User: The target is shikimate kinase from Propionibacteriales, and the site mixes exposed aromatic rings, charged side chains and glycine-rich loops. How can a small helical binder cover the greasy parts while satisfying the polar ones?
The target sequence is MGLVYLTGSSGVGKTTVGGELRRRGYLVYDVDGLARWFHNVSGVEVSMPAERDDAWFADYTYRLPVETVRRIAQEVGDGVGFVCGTVGNDGEIWELFDAVVSLSVDAGTLRRRLVGRAGAFGSSGDELERVLAWHARVDVDNAGYGAVLVDATGPVAEVADAVERIAVSC
The starting minibinder is SRERARRLFFRLMELFEENEEAFPANRGFGSAPLDLYFFLPSGDELPDSAVSQLRRAISRLDPETAEEARELLRAILEAAR

Here is the predicted structure of the unmutated complex.
Amino acid sequence: MGLVYLTGSSGVGKTTVGGELRRRGYLVYDVDGLARWFHNVSGVEVSMPAERDDAWFADYTYRLPVETVRRIAQEVGDGVGFVCGTVGNDGEIWELFDAVVSLSVDAGTLRRRLVGRAGAFGSSGDELERVLAWHARVDVDNAGYGAVLVDATGPVAEVADAVERIAVSC
Amino acid sequence: SRERARRLFFRLMELFEENEEAFPANRGFGSAPLDLYFFLPSGDELPDSAVSQLRRAISRLDPETAEEARELLRAILEAAR
């Protein structure tokens, strides 16, 4: 069974790589279609209210339920599947996957992608470098928890090849 | 203004960095600051996962620091509109 958690920060290409894997015929699940809000203490699922204040966010977490991950694993069966995204309970679900892949881009590539998105900001070089350093810290943290870092700077097909190789070797 | 939103973003980042011991090594505030930075120029609403991660991270700070961080986040979002 090869159920893979495909994660990484914004701008690394999770959605694009997930789309390519889906085009190849794999089951690919978007976290944002599955995650729900839960009270931190009682564990009761709630609907997000129209008006939300800081106290609400302190008491509630956006989580992918463990039972949802187990149901996905059953649907994937002996095949290969991917869950793509980021949730507030990564630590709770991380061990339920056969592999965790964190997509990573080099600083030059991420800088180019950020300029395209953040062109409305008059970022100084120093401030942009701080953002890039923060991004690199995410990669180090994920690798420390056992994620496989996959270079996402190349063509989508090549990145998907690398992710697929990891998934099929589970 | 955009310039103000940018300055406030980096102040919020500094608060998180100054208080790293309050957070788990993975996914405390993970990529949420970078996600905020990506969405601010567009004026688009932040994704639910990023908002949750930011406010959850803020709630782990001591109350005085958390109030400062909440005020910063509110001001960032207002300045980016």

Expert: We can compare each mutant with the baseline, meaning the best design so far. All structures and binding outcomes here are computed, not measured.

User: Binder Phe10 rests against the target's Glu127, Arg130 and Val131. How does Phe10 to Leu look for binding?

Expert: Poor; predicted binding deteriorates, and the start remains the baseline. The mutant cannot be placed reliably on the target, so its contacts are unknown. Leucine probably lacks the breadth to cover this patch.

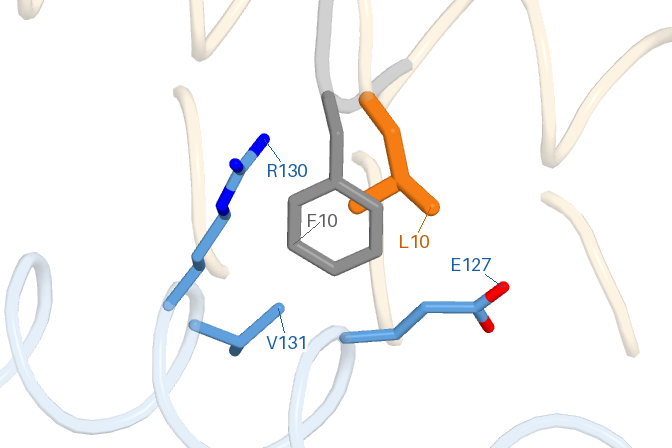
Phe10 to Leu beside target Glu127, Arg130 and Val131, with the old side chain gray, the new one orange and target residues blue. In every panel, a dashed line is a polar contact in that particular model; some don't hold up in repeat predictions, and the text doesn't count them.

User: Binder Arg55 lies against target Phe57. Should I expect Arg55 to Tyr to boost binding?

Expert: Yes, a large boost is predicted, and this becomes the baseline. Tyrosine touches both Phe57 and Asp54 on the target, while binder Arg56 gains hydrogen bonds nearby. A ring likely suits the exposed phenylalanine better than a flexible, charged chain, outweighing salt bridges lost elsewhere.

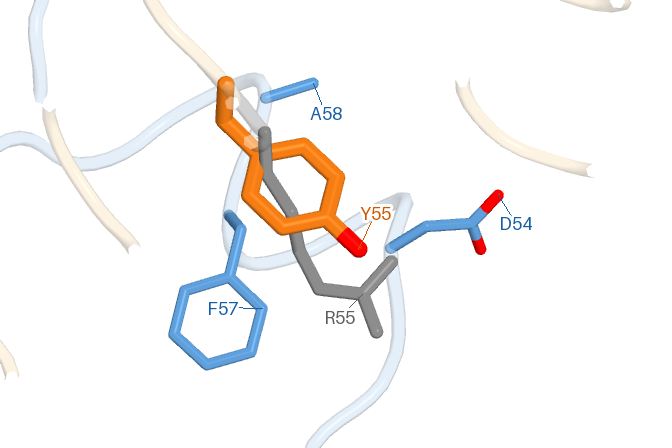
Arg55 to Tyr, with target Asp54, Phe57 and Ala58.

User: Binder Leu40 contacts target Phe121. True or false: Leu40 to Ala strengthens binding.

Expert: False; predicted binding is essentially unchanged, so Leu40 stays. Alanine makes no lasting contact with the target. Other binder residues also surround Phe121, which may make this leucine dispensable.

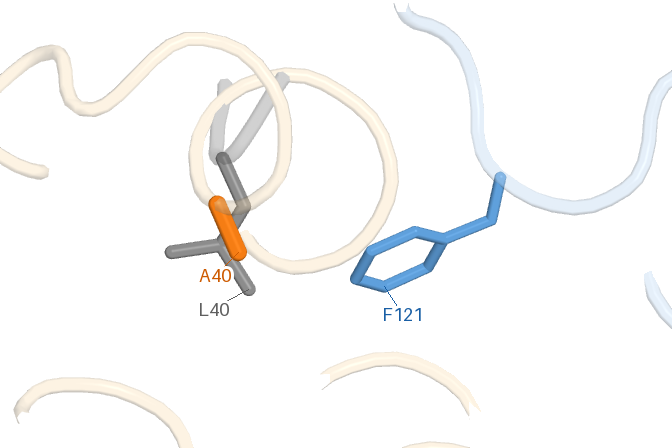
Leu40 to Ala, with target Phe121.

User: Binder Pro41 touches target Ala118 and Phe121, Arg56 hydrogen-bonds to target Asn40, Thr61 and nearby backbone, and Arg74 pairs with target Asp54. How do Pro41 to Lys, Arg56 to Ile and Arg74 to Glu look together?

Expert: Unremarkable, with predicted binding unchanged, and none is kept. Lys41 hydrogen-bonds to the target backbone at Ala120 and Phe121, Ile56 trades its polar contacts for a touch on target Gly88, and Glu74 loses the salt bridge. Gains and losses may cancel, but they cannot be separated here.

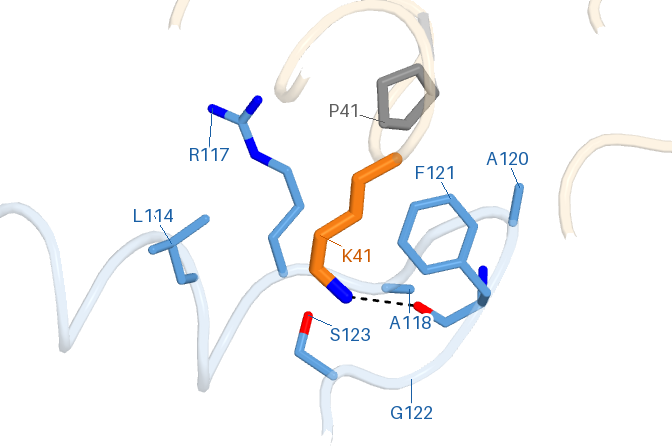
Pro41 to Lys, with target residues including Ala118, Ala120 and Phe121.

User: Binder Ala5 only grazes target Phe121. Should I expect Ala5 to Met to boost binding?

Expert: No, expect no change, and the baseline stands. Methionine does reach the ring, but binder Arg56 loses backbone hydrogen bonds to the target. More cover for Phe121 from this side seems to bring little net gain.

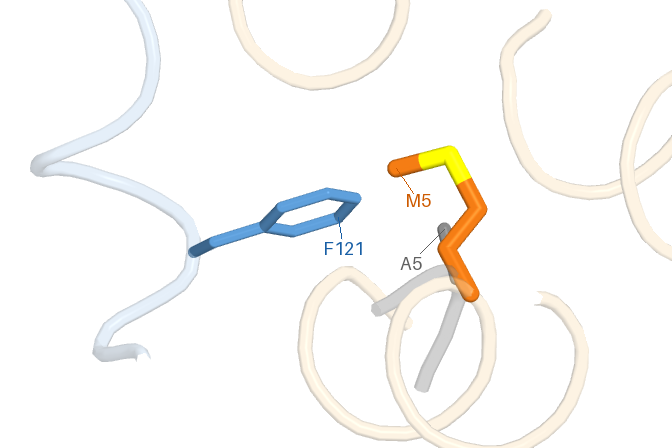
Ala5 to Met, with target Phe121.

User: Binder Tyr37 touches target Leu114, Phe121 and Val131 and hydrogen-bonds to Ser123, while binder Val51 meets target Phe57. True or false: Tyr37 to Glu with Val51 to Ile strengthens binding.

Expert: True, predicted binding improves, and both swaps carry forward. Glu37 still touches Leu114 and Phe121 and adds a salt bridge to target Arg117. Ile51 stays against Phe57. Either the charge pairing or the larger hydrophobic side chain could be responsible.

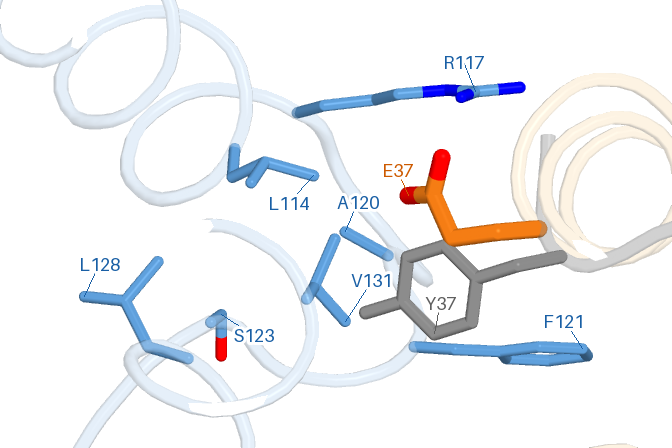
Tyr37 to Glu, with target residues including Leu114, Arg117 and Phe121.

User: Binder Gln53 leans on target Val87 and hydrogen-bonds to its backbone. How does Gln53 to Lys look?

Expert: Promising: predicted binding improves, giving a new baseline. Lysine lies along target Thr86 and Val87 and hydrogen-bonds to Thr86. Its long carbon chain and terminal amine plausibly suit a loop offering both nonpolar surface and oxygen atoms.

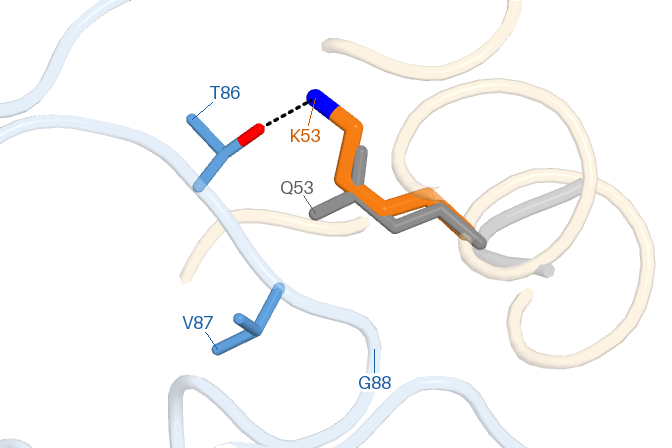
Gln53 to Lys, with target Thr86, Val87 and Gly88.

User: Binder Pro41 now sits against target Ala120 and Phe121. Should I expect Pro41 to Leu to boost binding?

Expert: No, expect a decline, so proline stays. Leucine reaches target Leu114, Arg117 and Ala118 as well as Phe121, but binder Glu37 loses its salt bridge and hydrogen bond to Arg117. The branched side chain may crowd that pairing. Lysine was tolerated here alongside other swaps, so size alone is unlikely to explain it.

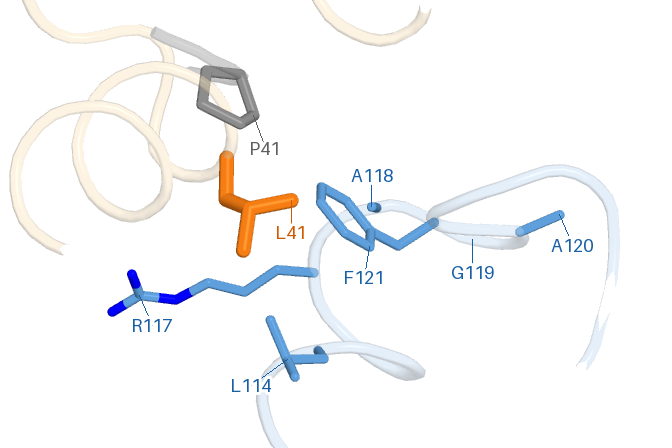
Pro41 to Leu, with target residues including Leu114, Arg117, Ala118 and Phe121.

User: Binder Arg2 brushes target Phe121, Glu20 pairs with target Arg137, and Phe38 covers target Ser10 and Gly11. True or false: combining Arg2 to Val, Glu20 to Lys and Phe38 to Leu strengthens binding.

Expert: False; predicted binding gets much weaker, and all are dropped. Val2 is out of steady contact, Lys20 puts a positive charge near Arg137, and Leu38 scarcely reaches Ser10. Repulsion and lost loop coverage are both plausible causes, though neither is isolated.

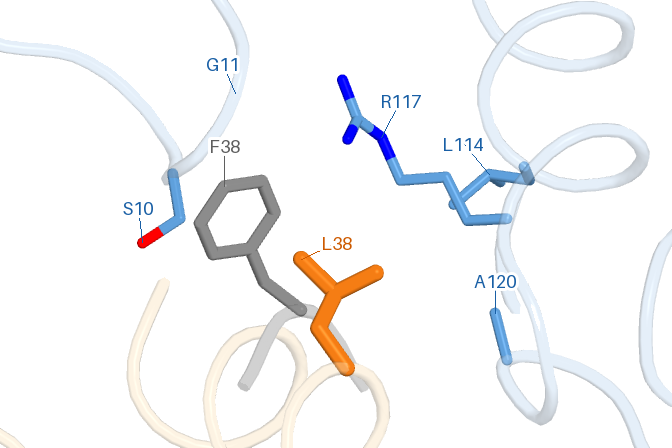
Phe38 to Leu, with target residues including Ser10, Gly11 and Arg117.

User: The backbone of binder Pro24 hydrogen-bonds to target Tyr145. How does Pro24 to Arg look?

Expert: Promising: predicted binding improves, and Arg24 joins the baseline. The backbone bond persists and binder Ser49 gains contact with target Thr86, yet the arginine sits near the like-charged target Arg137. These contacts do not clearly explain the gain.

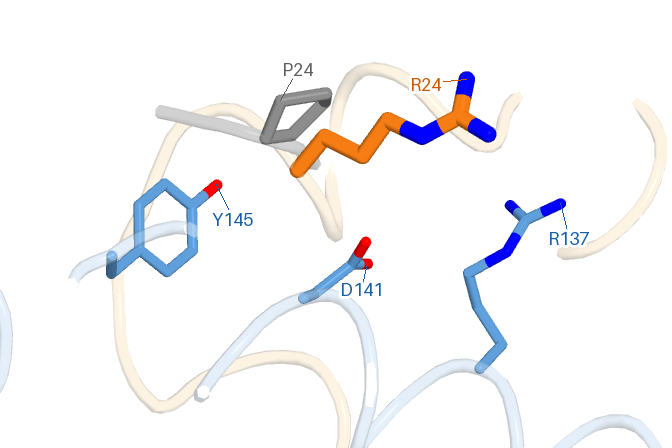
Pro24 to Arg, with target Arg137, Asp141 and Tyr145.

User: Binder Phe9 rests on target Phe121, Leu36 just skims that ring, and Arg24 has its backbone bond to target Tyr145. Should I expect Phe9 to Asp, Arg24 to Ala and Leu36 to Asn to boost binding?

Expert: No, expect a steep decline; the baseline holds. No dependable bound arrangement emerges. Making two hydrophobic residues polar could spoil the surface facing Phe121 or the binder's own fold, and the helpful arginine is gone too, so the blame cannot be assigned.

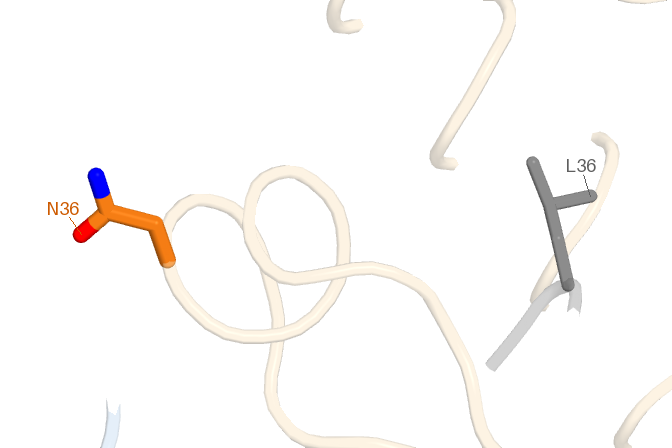
Leu36 to Asn, laid onto the earlier design's pose, with no target residue close enough to draw.

User: Binder Leu36, then, has only that faint contact with target Phe121. True or false: Leu36 to Phe alone strengthens binding.

Expert: False; predicted binding gets much weaker, and leucine stays. The new ring does meet Phe121, but farther away binder Asp48 loses contacts with target Trp37 and Tyr62, and binder Ser49 leaves target Thr86. Perhaps leucine's shape helps position the binder's helices, and the ring disturbs them.

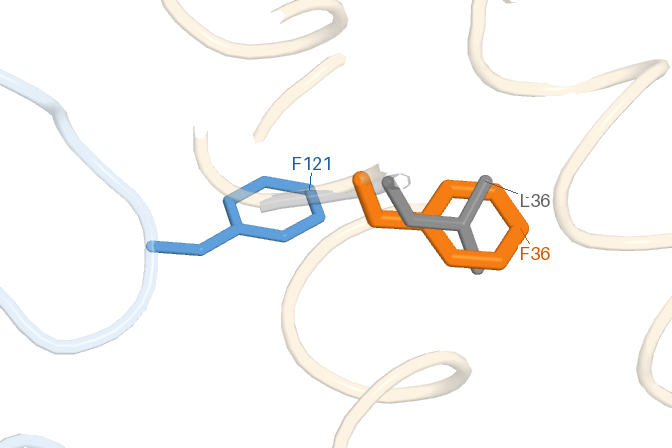
Leu36 to Phe, with target Phe121.

User: Binder Arg56 hydrogen-bonds to target Thr61 and the backbone of Phe57 and Ala58. How does Arg56 to Gln look?

Expert: Unremarkable, with predicted binding unchanged, so arginine remains. Glutamine keeps the Thr61 bond but not the backbone ones, while binder Lys53 gains a salt bridge to target Asp90. Together with the earlier isoleucine mutant, this suggests that arginine's network is replaceable.

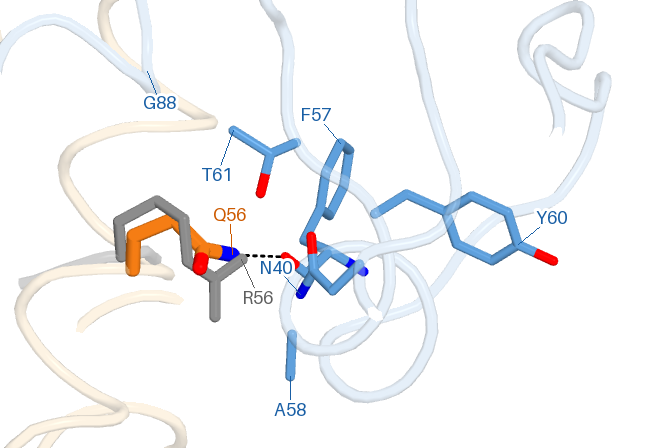
Arg56 to Gln, with target residues including Phe57, Ala58 and Thr61.

User: Binder Glu20 pairs with target Arg137, Pro33 touches target Trp134, and Glu78 has no stable target contact. Should I expect Glu20 to Tyr, Pro33 to Phe and Glu78 to Arg to boost binding?

Expert: Yes, a boost is predicted, and all three enter the baseline. Tyr20 lies against Arg137 and hydrogen-bonds to target Asp141, Phe33 meets Trp134, and Arg78 stays clear of the target. Rings pair well with both arginine and tryptophan, so the aromatic swaps are likely contributors, though their shares are unknown.

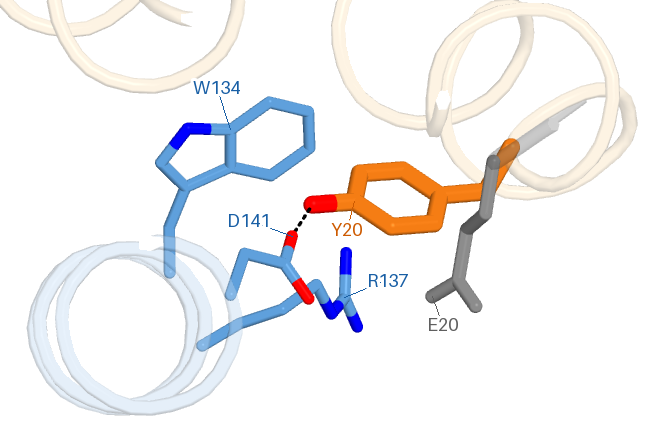
Glu20 to Tyr, with target Trp134, Arg137 and Asp141.

User: Binder Phe33 touches target Trp134, and Phe39 touches target Ser10. True or false: Phe33 to Tyr with Phe39 to His strengthens binding.

Expert: False; predicted binding gets weaker, and both phenylalanines stay. Tyr33 keeps its contact and His39 adds a hydrogen bond to Ser10, but binder Ser31 loses its bond to target Ser9. Burying either more polar ring might cost more than the new bond repays.

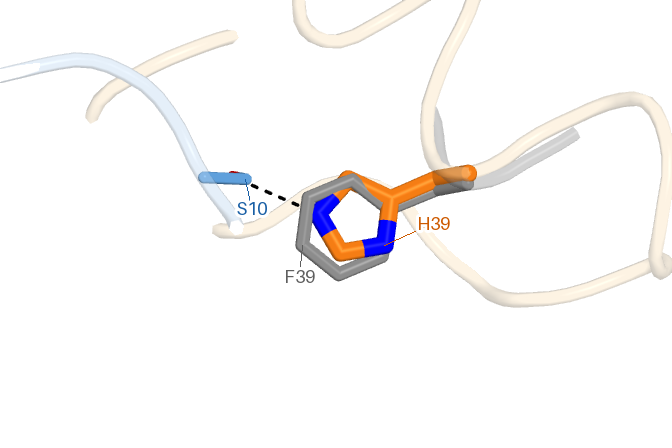
Phe39 to His, with target Ser10.

User: Binder Ala5 grazes target Phe121, Asp35 hydrogen-bonds to target Ser10, and Phe38 covers target Ser10 and Gly11. How do Ala5 to Val, Asp35 to Glu and Phe38 to Asn look?

Expert: Poor; predicted binding deteriorates sharply, and none is kept. Val5 remains marginal and Glu35 preserves the Ser10 bonds, but Asn38 makes only glancing contact with target Ser10 and Arg117. Both mutants lacking Phe38 fare badly, which casts suspicion on losing that ring, although each carries other swaps.

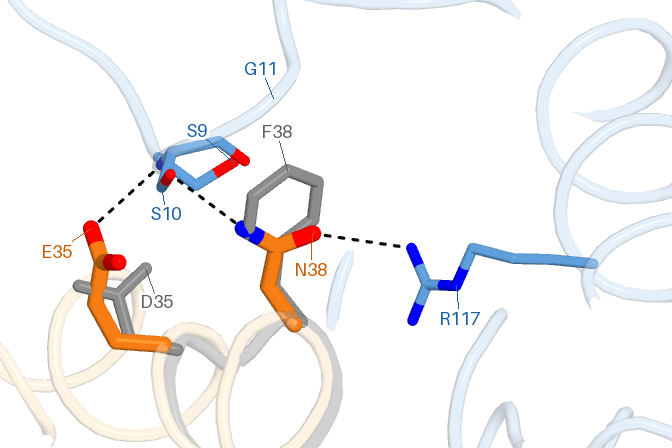
Asp35 to Glu and Phe38 to Asn, with target Ser9, Ser10, Gly11 and Arg117.

User: Which design comes out best overall?

Expert: The one carrying Tyr20, Arg24, Phe33, Glu37, Ile51, Lys53, Tyr55 and Arg78. It is predicted to bind far better than the start, with a confidently modelled interface.
Its sequence is SRERARRLFFRLMELFEENYEAFRANRGFGSAFLDLEFFLPSGDELPDSAISKLYRAISRLDPETAEEARELLRAILRAAR

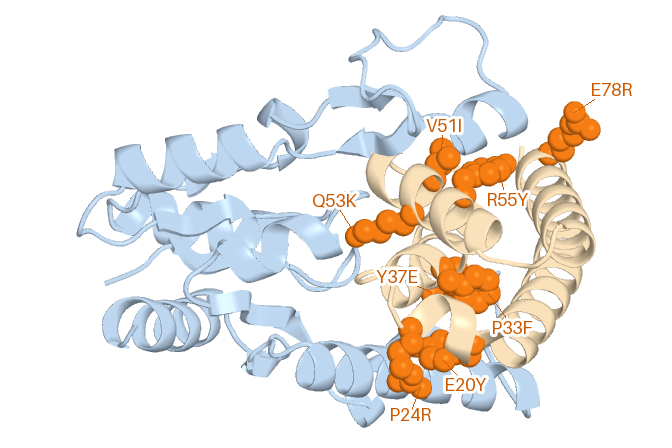
The final complex, with the target pale blue, the binder pale orange and side chains that differ from the start as orange spheres.

User: So what does this target want from a binder?

Expert: The predictions favor aromatic coverage of separate patches. The clearest cases are binder Tyr55 against target Phe57 and binder Phe10 over target Glu127, Arg130 and Val131. Evidence from combined swaps also supports binder Phe38 and Phe39 at the target's Ser10 loop, Phe33 at target Trp134, and Tyr20 by target Arg137 and Asp141.

They also favor long, positive side chains at binder positions 53 and 24, which in the final model form salt bridges with target Asp90 and Asp141, respectively. Binder Glu37 and Ile51 help as a pair, though the salt bridge from Glu37 to target Arg117 does not persist. Binder positions 5, 40 and 56 tolerate some change.

The predictions argue against shrinking binder Phe10, placing leucine at 41 or phenylalanine at 36, and, less certainly, replacing the rings at 9, 38 and 39 with smaller or more polar groups. An added contact appears worthwhile only when the rest of the interface stays well seated.